Let's begin with the starting design, an antibody Fv modelled against a mostly helical face of a resolvase protein from Bacillota.

Here is the target: MSSVKFGYMRVSTFDQNLDRQEQQLKEVGCEQIFYEKITGTKRDRPELNRMLEFLRPGDTVIVTDLTRLSCSTKDLLEITELIATKGAHLQSLKES

And here is the antibody: VH: QVQLVQSGAELKKPGSSVKVSCKASGYTFTSILLNWVKQAPGQGLEWIGRITPLFDSKHYNQDFKDKATLTVDKSTNTAYMELSSLRSEDTAVYYCAREKAGYFDDWGQGTLVTVSS VL: DIQMTQSPSTLSASVGDRVTITCKASENINSWLSWYQQKPGKAPKLLIYGASTLQTGVPSRFSGSGSGTDFTLTISSLQPDDFATYYCGQVYGLSATFGQGTKVEVK

Predicted starting complex, target first:
Amino acid sequence: MSSVKFGYMRVSTFDQNLDRQEQQLKEVGCEQIFYEKITGTKRDRPELNRMLEFLRPGDTVIVTDLTRLSCSTKDLLEITELIATKGAHLQSLKES
Amino acid sequence: QVQLVQSGAELKKPGSSVKVSCKASGYTFTSILLNWVKQAPGQGLEWIGRITPLFDSKHYNQDFKDKATLTVDKSTNTAYMELSSLRSEDTAVYYCAREKAGYFDDWGQGTLVTVSS
Amino acid sequence: DIQMTQSPSTLSASVGDRVTITCKASENINSWLSWYQQKPGKAPKLLIYGASTLQTGVPSRFSGSGSGTDFTLTISSLQPDDFATYYCGQVYGLSATFGQGTKVEVK
């Protein structure tokens, strides 16, 4: 079984170049992209949760930059730790 | 120090329910995966289900879908498993375990649930 | 679900013996297999993860090998502390599953 690349995009109430983000994720080989609408609470992340349900050891989560996961340092650390707990990798296109 | 501590043994009558607790200490509760495992007397290990505290999300073994209910209380770093409509075949030791990278690296001490007629 | 078939069910051995336990997965799980040791009245204890990596504190007489569907736990020279039941397990699929267990008992 080969590793899967999952893209994750987060949409705010302000429009932020969604077409460019999606194209970048497709260009790096994401097989499935999850689109999250921000509703103002940390608990309103059904698409991130769905992605984690599919995540297997060796898979990779790809975001265009880390702020797509969260703008909060604490929240980002929690999500990053959970991805690592699943045995998966996190890659940010901007920070890497 | 990571530690999982479970509630004490339970003696129950058929038809009742039981709620087993698993208190996690020494790590960030919202960034782990907690699993429950059944071991009937003299038997092997049988996975019940998983809960992801960050999202309060659950995945159940089909055989336990109508038997077990998994919950968490993030304010106390405690996971719970409730078993309903208890029968004699529910007599077992029940473990909670932390999942990491495709394995269970830390296990609670186990909770014996005895269902007697 | 991914089924794990473990053999033998029971193994009689003497101190100093080389012990081999096998585990077969019903589908490819790459190297995402773990081995657990359990003694009576105790919780299972992780011995090996990723098919071959020893958990901290596990004696070097334990080793694991295999990938894909076929996996082996080996105890190079059995010690008195090693009489126990051993389980393989996987969490590669959405559901976790375990082998039926192998009881290693004194001959």
């Amino acid at each position: 079984m080969s590793s899967v690349k999952f893209g994750y995009m987060r949409v705010s109430t302000f429009d932020q170049n969604l077409d460019r983000q999606e194209q970048q994720l497709k260009e790096v080989g994401c097989e499935q992209i999850f689109y999250e609408k921000i509703t103002g609470t940390k608990r309103d992340r059904p698409e991130l949760n769905r992605m984690l349900e599919f995540l297997r050891p060796g898979d990779t989560v790809i975001v265009t930059d880390l702020t797509r996961l969260s703008c909060s340092t604490k929240d980002l650390l929690e999500i990053t730790e959970l991805i690592a707990t699943k045995g998966a990798h996190l890659q940010s296109l901007k920070e890497s | 120090q990571v530690q999982l501590v479970q509630s004490g043994a339970e003696l129950k009558k058929p038809g009742s329910s039981v709620k087993v607790s698993c208190k996690a200490s020494g790590y960030t509760f919202t960034s782990i995966l907690l699993n429950w495992v059944k071991q009937a007397p003299g038997q092997g290990l049988e996975w019940i289900g998983r809960i992801t505290p960050l999202f309060d999300s659950k995945h159940y073994n089909q055989d336990f879908k109508d038997k077990a209910t998994l919950t968490v209380d993030k304010s106390t770093n405690t996971a719970y498993m409730e078993l309903s409509s208890l029968r004699s075949e529910d007599t077992a030791v029940y473990y909670c375990a932390r999942e990491k990278a495709g394995y269970f690296d830390d296990w609670g001490q186990g909770t014996l649930v005895t269902v007697s007629s | 679900d991914i089924q794990m078939t473990q053999s033998p069910s029971t193994l009689s051995a003497s101190v100093g013996d080389r012990v081999t336990i096998t585990c077969k997965a019903s589908e490819n799980i790459n190297s995402w297999l773990s081995w657990y040791q359990q003694k009576p009245g105790k919780a299972p204890k992780l011995l090996i993860y990723g098919a071959s990596t020893l958990q901290t504190g596990v004696p070097s007489r334990f080793s694991g090998s295999g990938s894909g569907t076929d996996f082996t736990l080996t105890i190079s020279s059995l010690q008195p502390d090693d009489f126990a039941t051993y389980y393989c397990g996987q969490v590669y699929g959405l559901s976790a599953t375990f082998g039926q267990g192998t009881k290693v008992e004194v001959k």

All the structures and binding effects we discuss are computed, and none is measured. H: and L: mark the antibody's heavy and light chains, residues without a prefix belong to the target, and numbering runs sequentially along each chain.

The heavy chain covers the helices. H:Leu33, H:Thr52, H:Leu54 and H:Phe55 gather around Leu82, while H:Thr30 and H:Ser31 hydrogen-bond to Glu78 and Glu81. The light chain meets the loop residues Met1, Arg56 and Pro57. Each variant is made from the running best and compared with it.

## Variant 1: H:L54S

We first try H:L54S, and the modelled interaction gets weaker. In CDR-H2, H:Leu54 rests against Ile79 and Leu82; with serine, the antibody has no reliable placement. A small polar side chain probably leaves that greasy patch poorly covered, and the leucine stays.

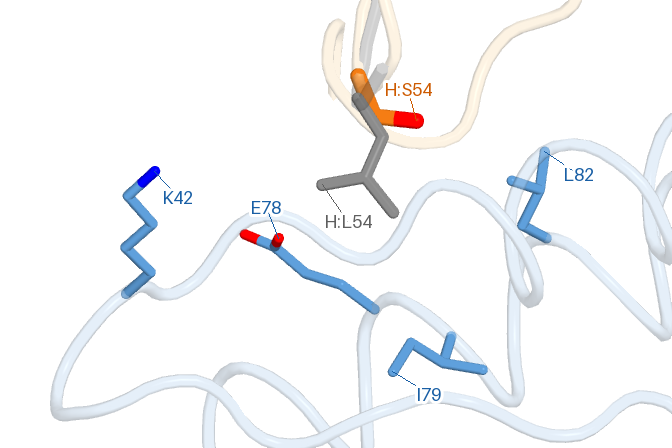
H:L54S beside Glu78, Ile79 and Leu82, with the old side chain gray, the new one orange and target residues blue. The close-ups each come from a single predicted structure, whose polar contacts are dashed; only those that persist from model to model count as bonds in the text.

## Variant 2: H:S31Y and L:Y92M

Pairing H:S31Y with L:Y92M is predicted to impair binding. H:Ser31, in CDR-H1, hydrogen-bonds to Glu81 and Thr85, while L:Tyr92, in CDR-L3, lies against Met1, Arg56 and Pro57. The new arrangement is uncertain, and either swap could be responsible. We keep neither.

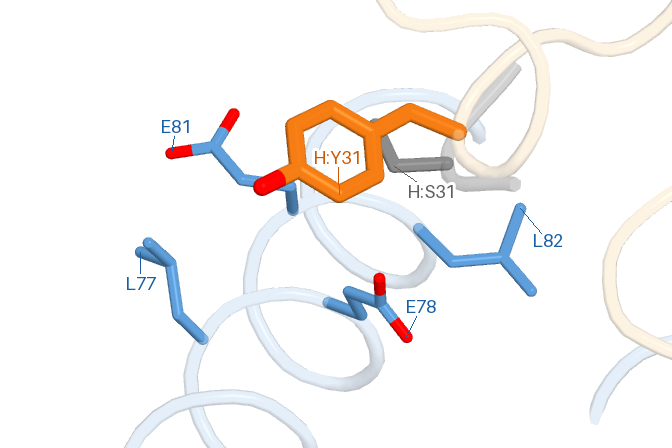
H:S31Y with Leu77, Glu78, Glu81 and Leu82.

## Variant 3: H:F55I and H:G102N

With H:F55I and H:G102N, the modelled interaction gets much stronger. In CDR-H2, isoleucine keeps the phenylalanine's contacts with Asn49 and Leu52, gives up Leu48 and Leu82, and reaches Glu53. In CDR-H3, asparagine settles against Pro57, which glycine only grazes.

Elsewhere, H:Ser31 trades its hydrogen bonds for one to the Glu78 backbone, and H:Arg50 no longer sits near the like charge of Lys86. This suggests a more comfortable fit overall, though we cannot divide the credit. Both swaps enter the running best.

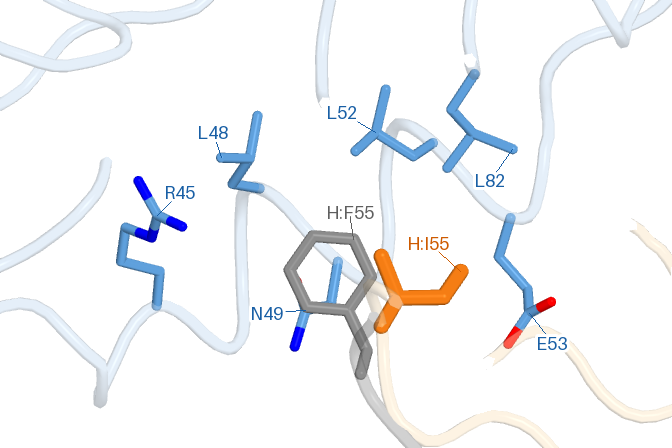
H:F55I among Leu48, Asn49, Leu52, Glu53 and Leu82.

## Variant 4: H:I55Y and H:E99Y

Next come H:I55Y and H:E99Y, which are predicted to impair binding severely. No dependable pose emerges. Tyrosine may be too bulky for the isoleucine's place against Asn49, Leu52 and Glu53, but we also lose a CDR-H3 charge at the fringe of Thr85. Both swaps are dropped.

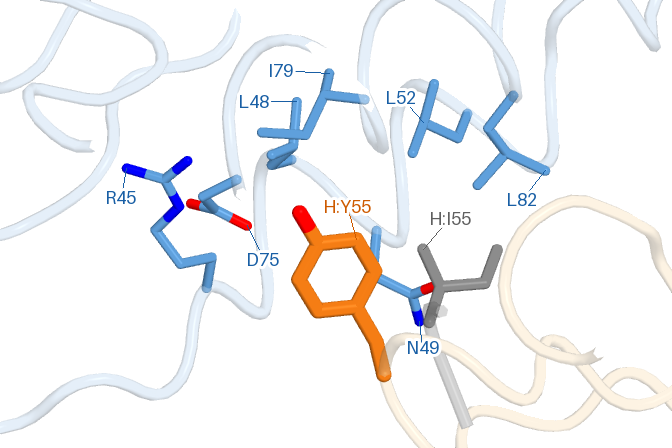
H:I55Y with Arg45, Leu48, Asn49, Leu52 and Leu82.

## Variant 5: H:S57M

The single swap H:S57M makes the modelled interaction far weaker. In the running best, this CDR-H2 serine hydrogen-bonds to Glu53. Methionine is longer and has no hydroxyl to offer the carboxylate, which may be why the antibody finds no clear seat. Serine stays.

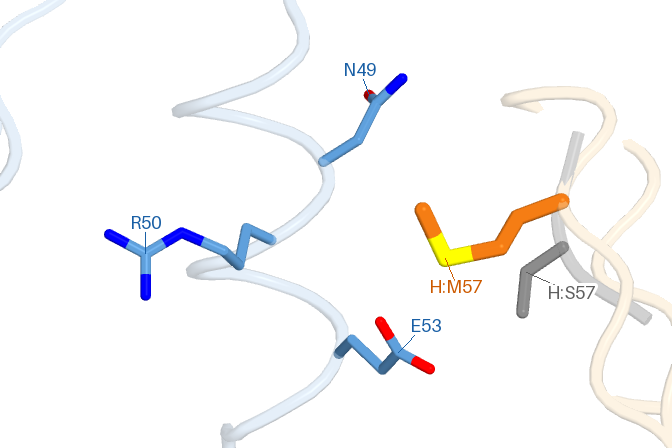
H:S57M near Asn49, Arg50 and Glu53.

## Variant 6: H:I55T and H:K100L

Now take H:I55T with H:K100L: the modelled interaction gets much weaker, and we discard the pair. Threonine plausibly offers Leu52 less hydrophobic surface than isoleucine does. H:Lys100, in CDR-H3, only brushes Thr85, but without a trustworthy new pose we cannot rule out its part.

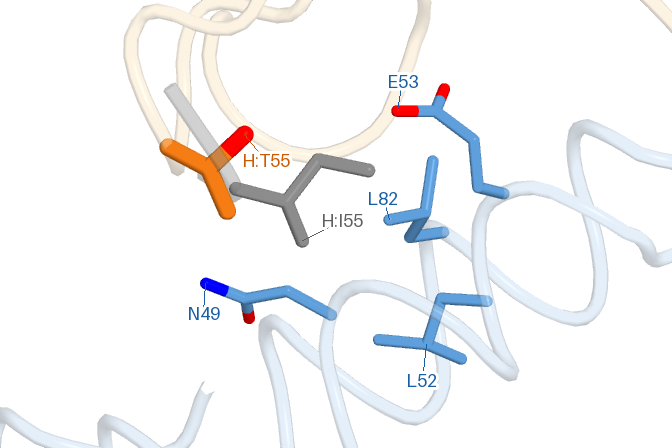
H:I55T laid onto the earlier design's pose, with Asn49, Leu52, Glu53 and Leu82.

## Variant 7: L:Y92E

On its own, L:Y92E leaves predicted binding about the same. The tyrosine leans on Arg56 and makes a backbone hydrogen bond with it, whereas glutamate holds no consistent target contact. The ring therefore seems replaceable, but the running best is unchanged.

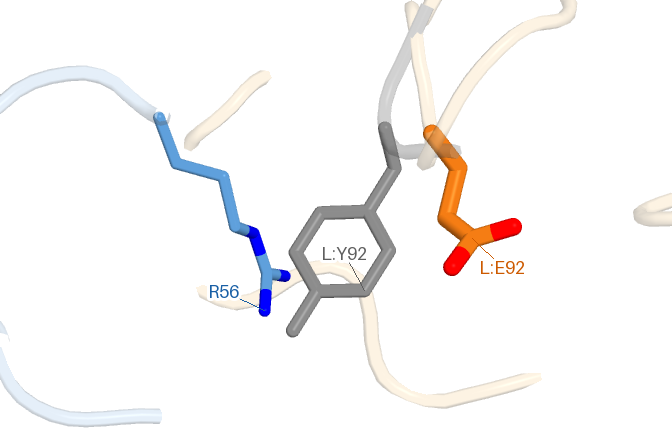
L:Y92E beside Arg56.

## Variant 8: L:Y92L

At the same position, L:Y92L is predicted to impair binding greatly. Leucine still touches Arg56 but loses the backbone hydrogen bond. Meanwhile H:Thr30 loses its packing against Glu78, and H:Thr28 gains a hydrogen bond to Glu81. Since glutamate gives up more locally at no apparent cost, these contacts don't explain the drop. We keep tyrosine.

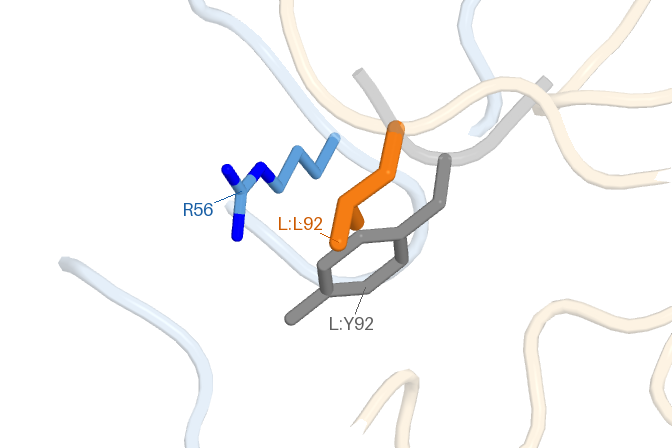
L:Y92L beside Arg56.

## Variant 9: H:S57N and H:H59N

Two CDR-H2 swaps, H:S57N and H:H59N, leave the modelled interaction much weaker. Both original residues engage Glu53, serine by a hydrogen bond and histidine by packing. Asparagine can donate hydrogen bonds too, so geometry may matter here, although the new pose is too uncertain to tell. Neither swap is kept.

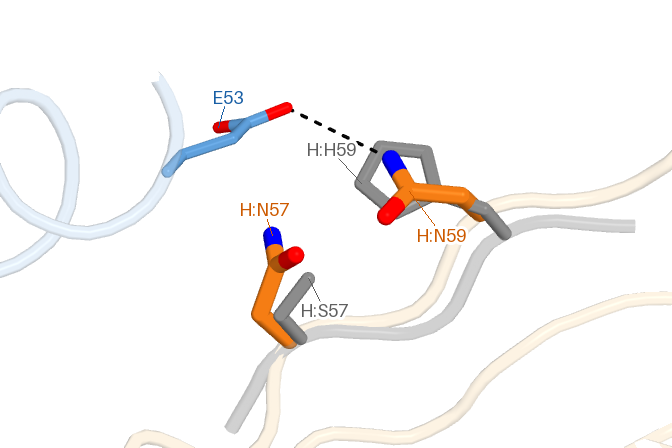
H:S57N and H:H59N with Glu53.

## Variant 10: H:S31Y and L:Y92D

Combining H:S31Y with L:Y92D is predicted to impair binding sharply. H:Ser31 nestles against Glu81, Leu82 and the Glu78 backbone, where a ring may not fit. Aspartate also removes the ring lying on Arg56. The complex takes no definite shape, and the running best stands.

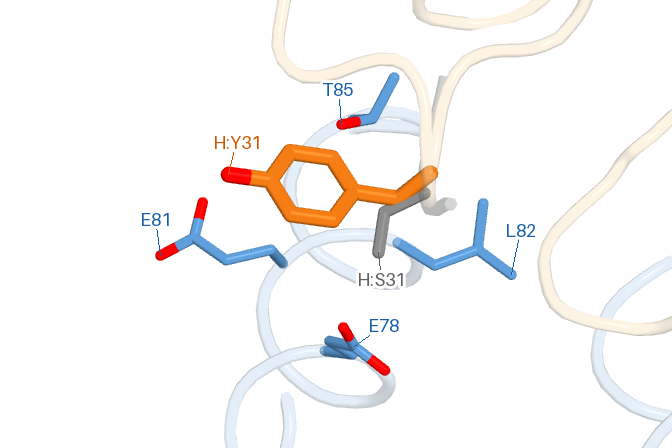
H:S31Y among Glu78, Glu81, Leu82 and Thr85.

## Variant 11: H:T28H and H:N102R

After H:T28H and H:N102R, the modelled interaction is essentially unchanged. In CDR-H1, histidine hydrogen-bonds to Glu81, which threonine hardly reaches. Arginine keeps the Pro57 contact and bonds to the backbones of Glu53 and Leu55, but approaches the positive Arg56 and Lys86. Repulsion may cancel the added bonds, and we carry neither swap forward.

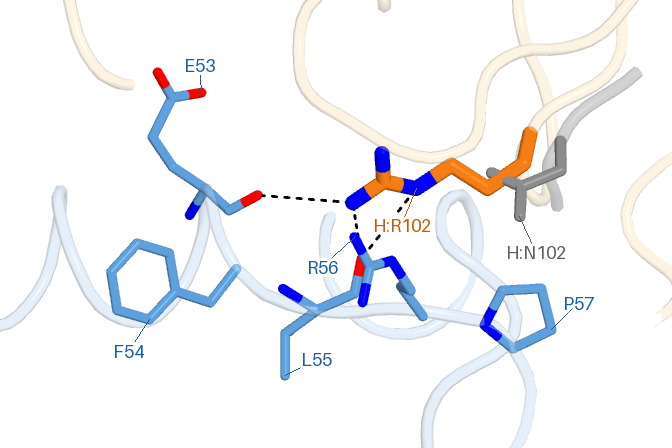
H:N102R with Glu53, Leu55, Arg56 and Pro57.

## Variant 12: H:S31P and H:K100A

Introduce H:S31P and H:K100A, and the modelled interaction gets far weaker. Proline still meets Glu81 but loses Leu82 and the bond to the Glu78 backbone, and neighbouring H:Thr30 loses its Glu78 hydrogen bond too. Alanine, like lysine, just skims Thr85. That points toward proline, which cannot donate a hydrogen bond, without isolating it. We drop both.

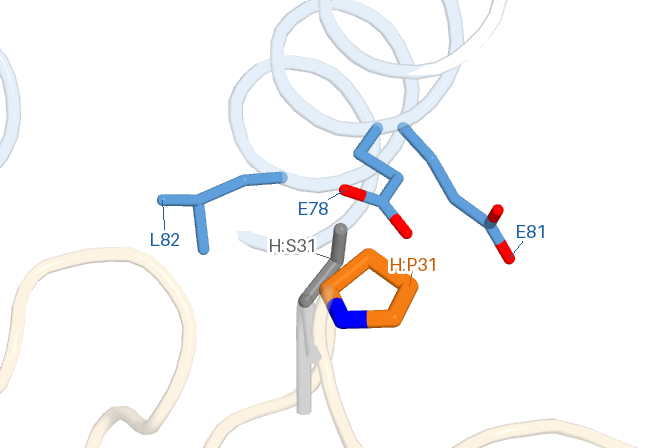
H:S31P beside Glu78, Glu81 and Leu82.

## Variant 13: H:T30N

In CDR-H1, H:T30N is predicted to improve binding. Threonine and asparagine both touch Glu78 and hydrogen-bond to it, so the contacts show no obvious cause. Perhaps the amide meets the carboxylate at a better angle. This becomes the running best.

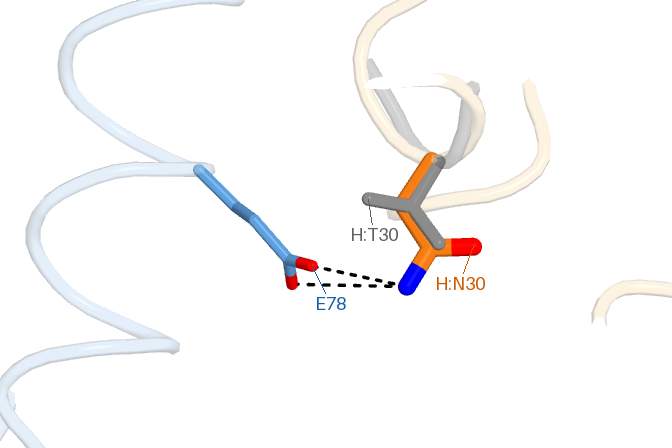
H:T30N beside Glu78.

## Variant 14: H:T28N and H:S31N

In the same loop, H:T28N and H:S31N make the modelled interaction much weaker. Both original residues lie against Glu81, and the variant cannot be placed reliably. Even asparagine may be too large for the serine's niche, though the other swap could contribute. Both are set aside.

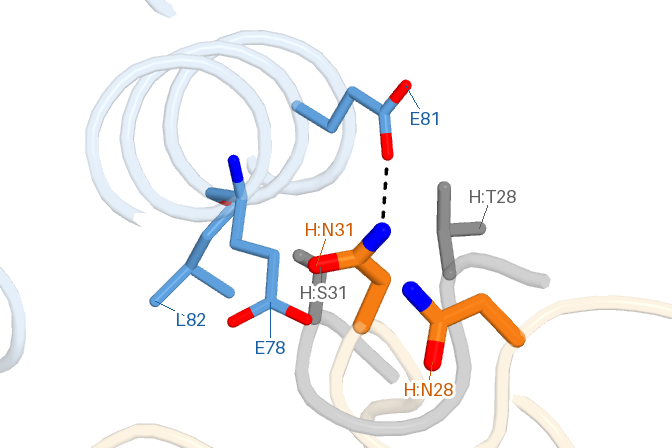
H:T28N and H:S31N with Glu78, Glu81 and Leu82.

## Variant 15: H:S31F and L:Y92S

Together, H:S31F and L:Y92S are predicted to impair binding heavily. Phenylalanine has no hydroxyl for the Glu78 backbone, and serine has little of the tyrosine's reach toward Arg56. Either could explain why no convincing pose appears. The running best holds.

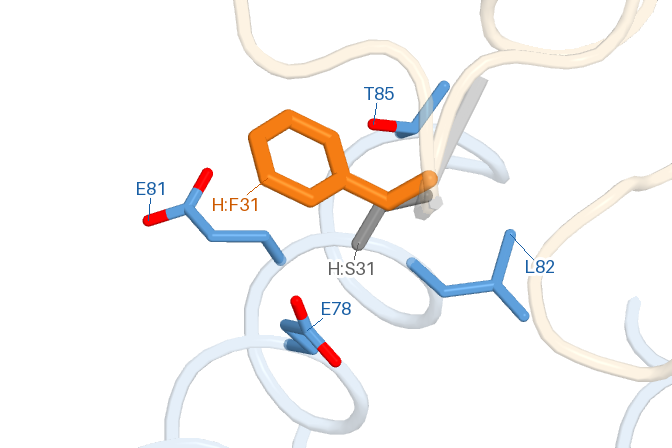
H:S31F among Glu78, Glu81, Leu82 and Thr85.

## Variant 16: H:L33H and H:A101N

With H:L33H and H:A101N, the modelled interaction becomes far weaker. H:Leu33, in CDR-H1, covers Leu82, Thr85 and Lys86, while H:Ala101, in CDR-H3, bonds to Thr85 backbone to backbone. More polar side chains may disturb this close fit, but their placement is unresolved. We keep the originals.

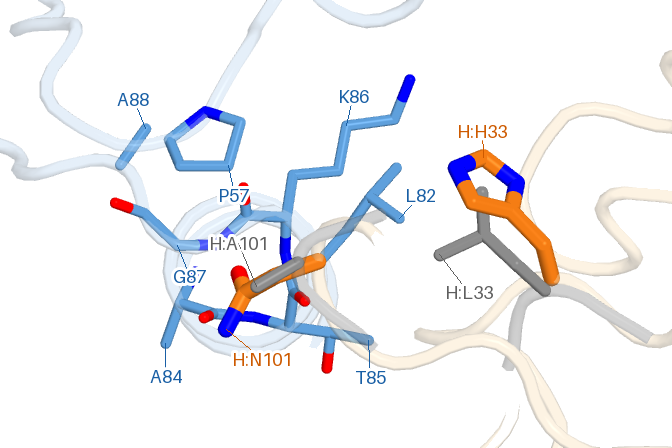
H:L33H and H:A101N laid onto the earlier design's pose, with Leu82, Thr85 and Lys86.

## Variant 17: L:Y92E and L:G93P

In CDR-L3, L:Y92E and L:G93P make the modelled interaction stronger. Glutamate replaces the tyrosine's hydrogen bond and packing with a salt bridge to Arg56. Proline presses against Phe54 and Arg56, where glycine makes almost no contact. L:Leu94 also reaches Phe54, while H:Leu33 lets go of Thr85.

Recall that glutamate alone changes little in an earlier background, so proline may be shaping the loop to present the charge. Both swaps join the running best.

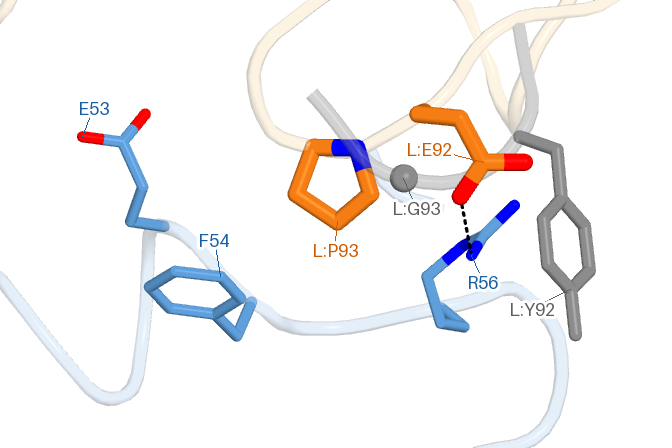
L:Y92E and L:G93P with Glu53, Phe54 and Arg56.

## Variant 18: H:S57M and L:P93G

The pair H:S57M and L:P93G is predicted to impair binding severely. It removes the hydroxyl that bonds to Glu53 and the ring against Phe54 and Arg56, leaving the pose in doubt. H:S57M is already costly alone, so we cannot read the proline's worth from this. Neither swap survives.

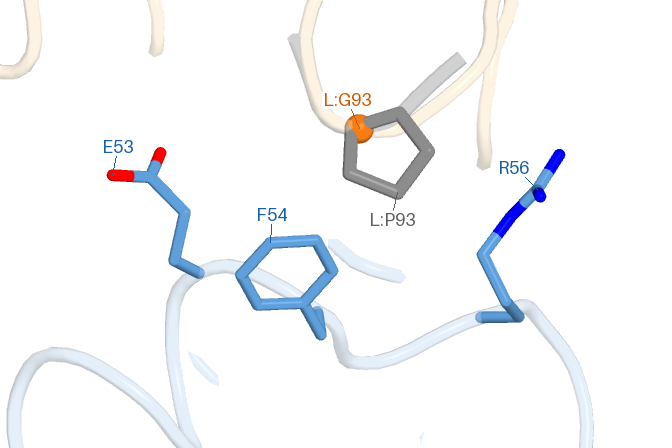
L:P93G laid onto the earlier design's pose, with Glu53, Phe54 and Arg56.

## What this target wants

The best design overall is variant 17, carrying H:T30N, H:F55I, H:G102N, L:Y92E and L:G93P. Its pose is predicted with confidence, and its modelled interaction is much stronger than the starting design's.

Here is its sequence: VH: QVQLVQSGAELKKPGSSVKVSCKASGYTFNSILLNWVKQAPGQGLEWIGRITPLIDSKHYNQDFKDKATLTVDKSTNTAYMELSSLRSEDTAVYYCAREKANYFDDWGQGTLVTVSS VL: DIQMTQSPSTLSASVGDRVTITCKASENINSWLSWYQQKPGKAPKLLIYGASTLQTGVPSRFSGSGSGTDFTLTISSLQPDDFATYYCGQVEPLSATFGQGTKVEVK

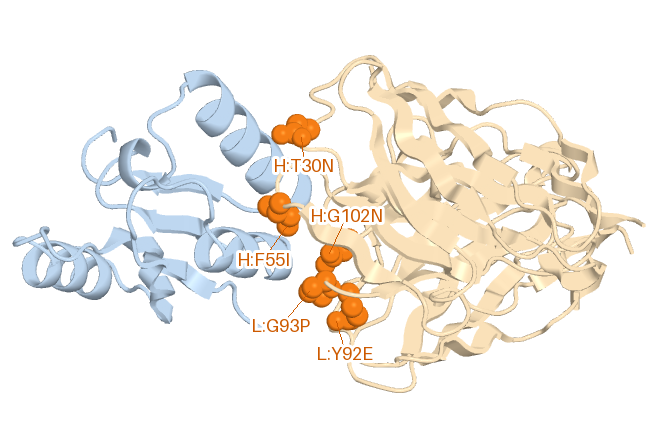
The whole final complex, with the target pale blue, the binder pale orange and side chains that differ from the start as orange spheres.

The predictions favor an aliphatic centre: H:Leu33 and H:Leu54 around Leu82, supported by H:Thr52, and H:Ile55 against Leu52. Around it, they favor compact hydrogen-bond donors, with H:Asn30 and H:Ser31 at Glu78, and H:Ser57 and H:His59 at Glu53. H:Ala101 holds Thr85 through its backbone. Toward the target's loop, they favor H:Asn102 and L:Trp32 against Pro57, and the acidic L:Glu92 paired with the rigid L:Pro93 at Arg56.

They argue against serine in place of H:Leu54, methionine in place of H:Ser57 and leucine at L:92. More tentatively, because the swaps come in pairs, they discourage anything larger than serine at H:31 and aromatic or polar side chains at H:55. Extra positive charge near Arg56 and Lys86 brings no predicted gain, even when it adds hydrogen bonds.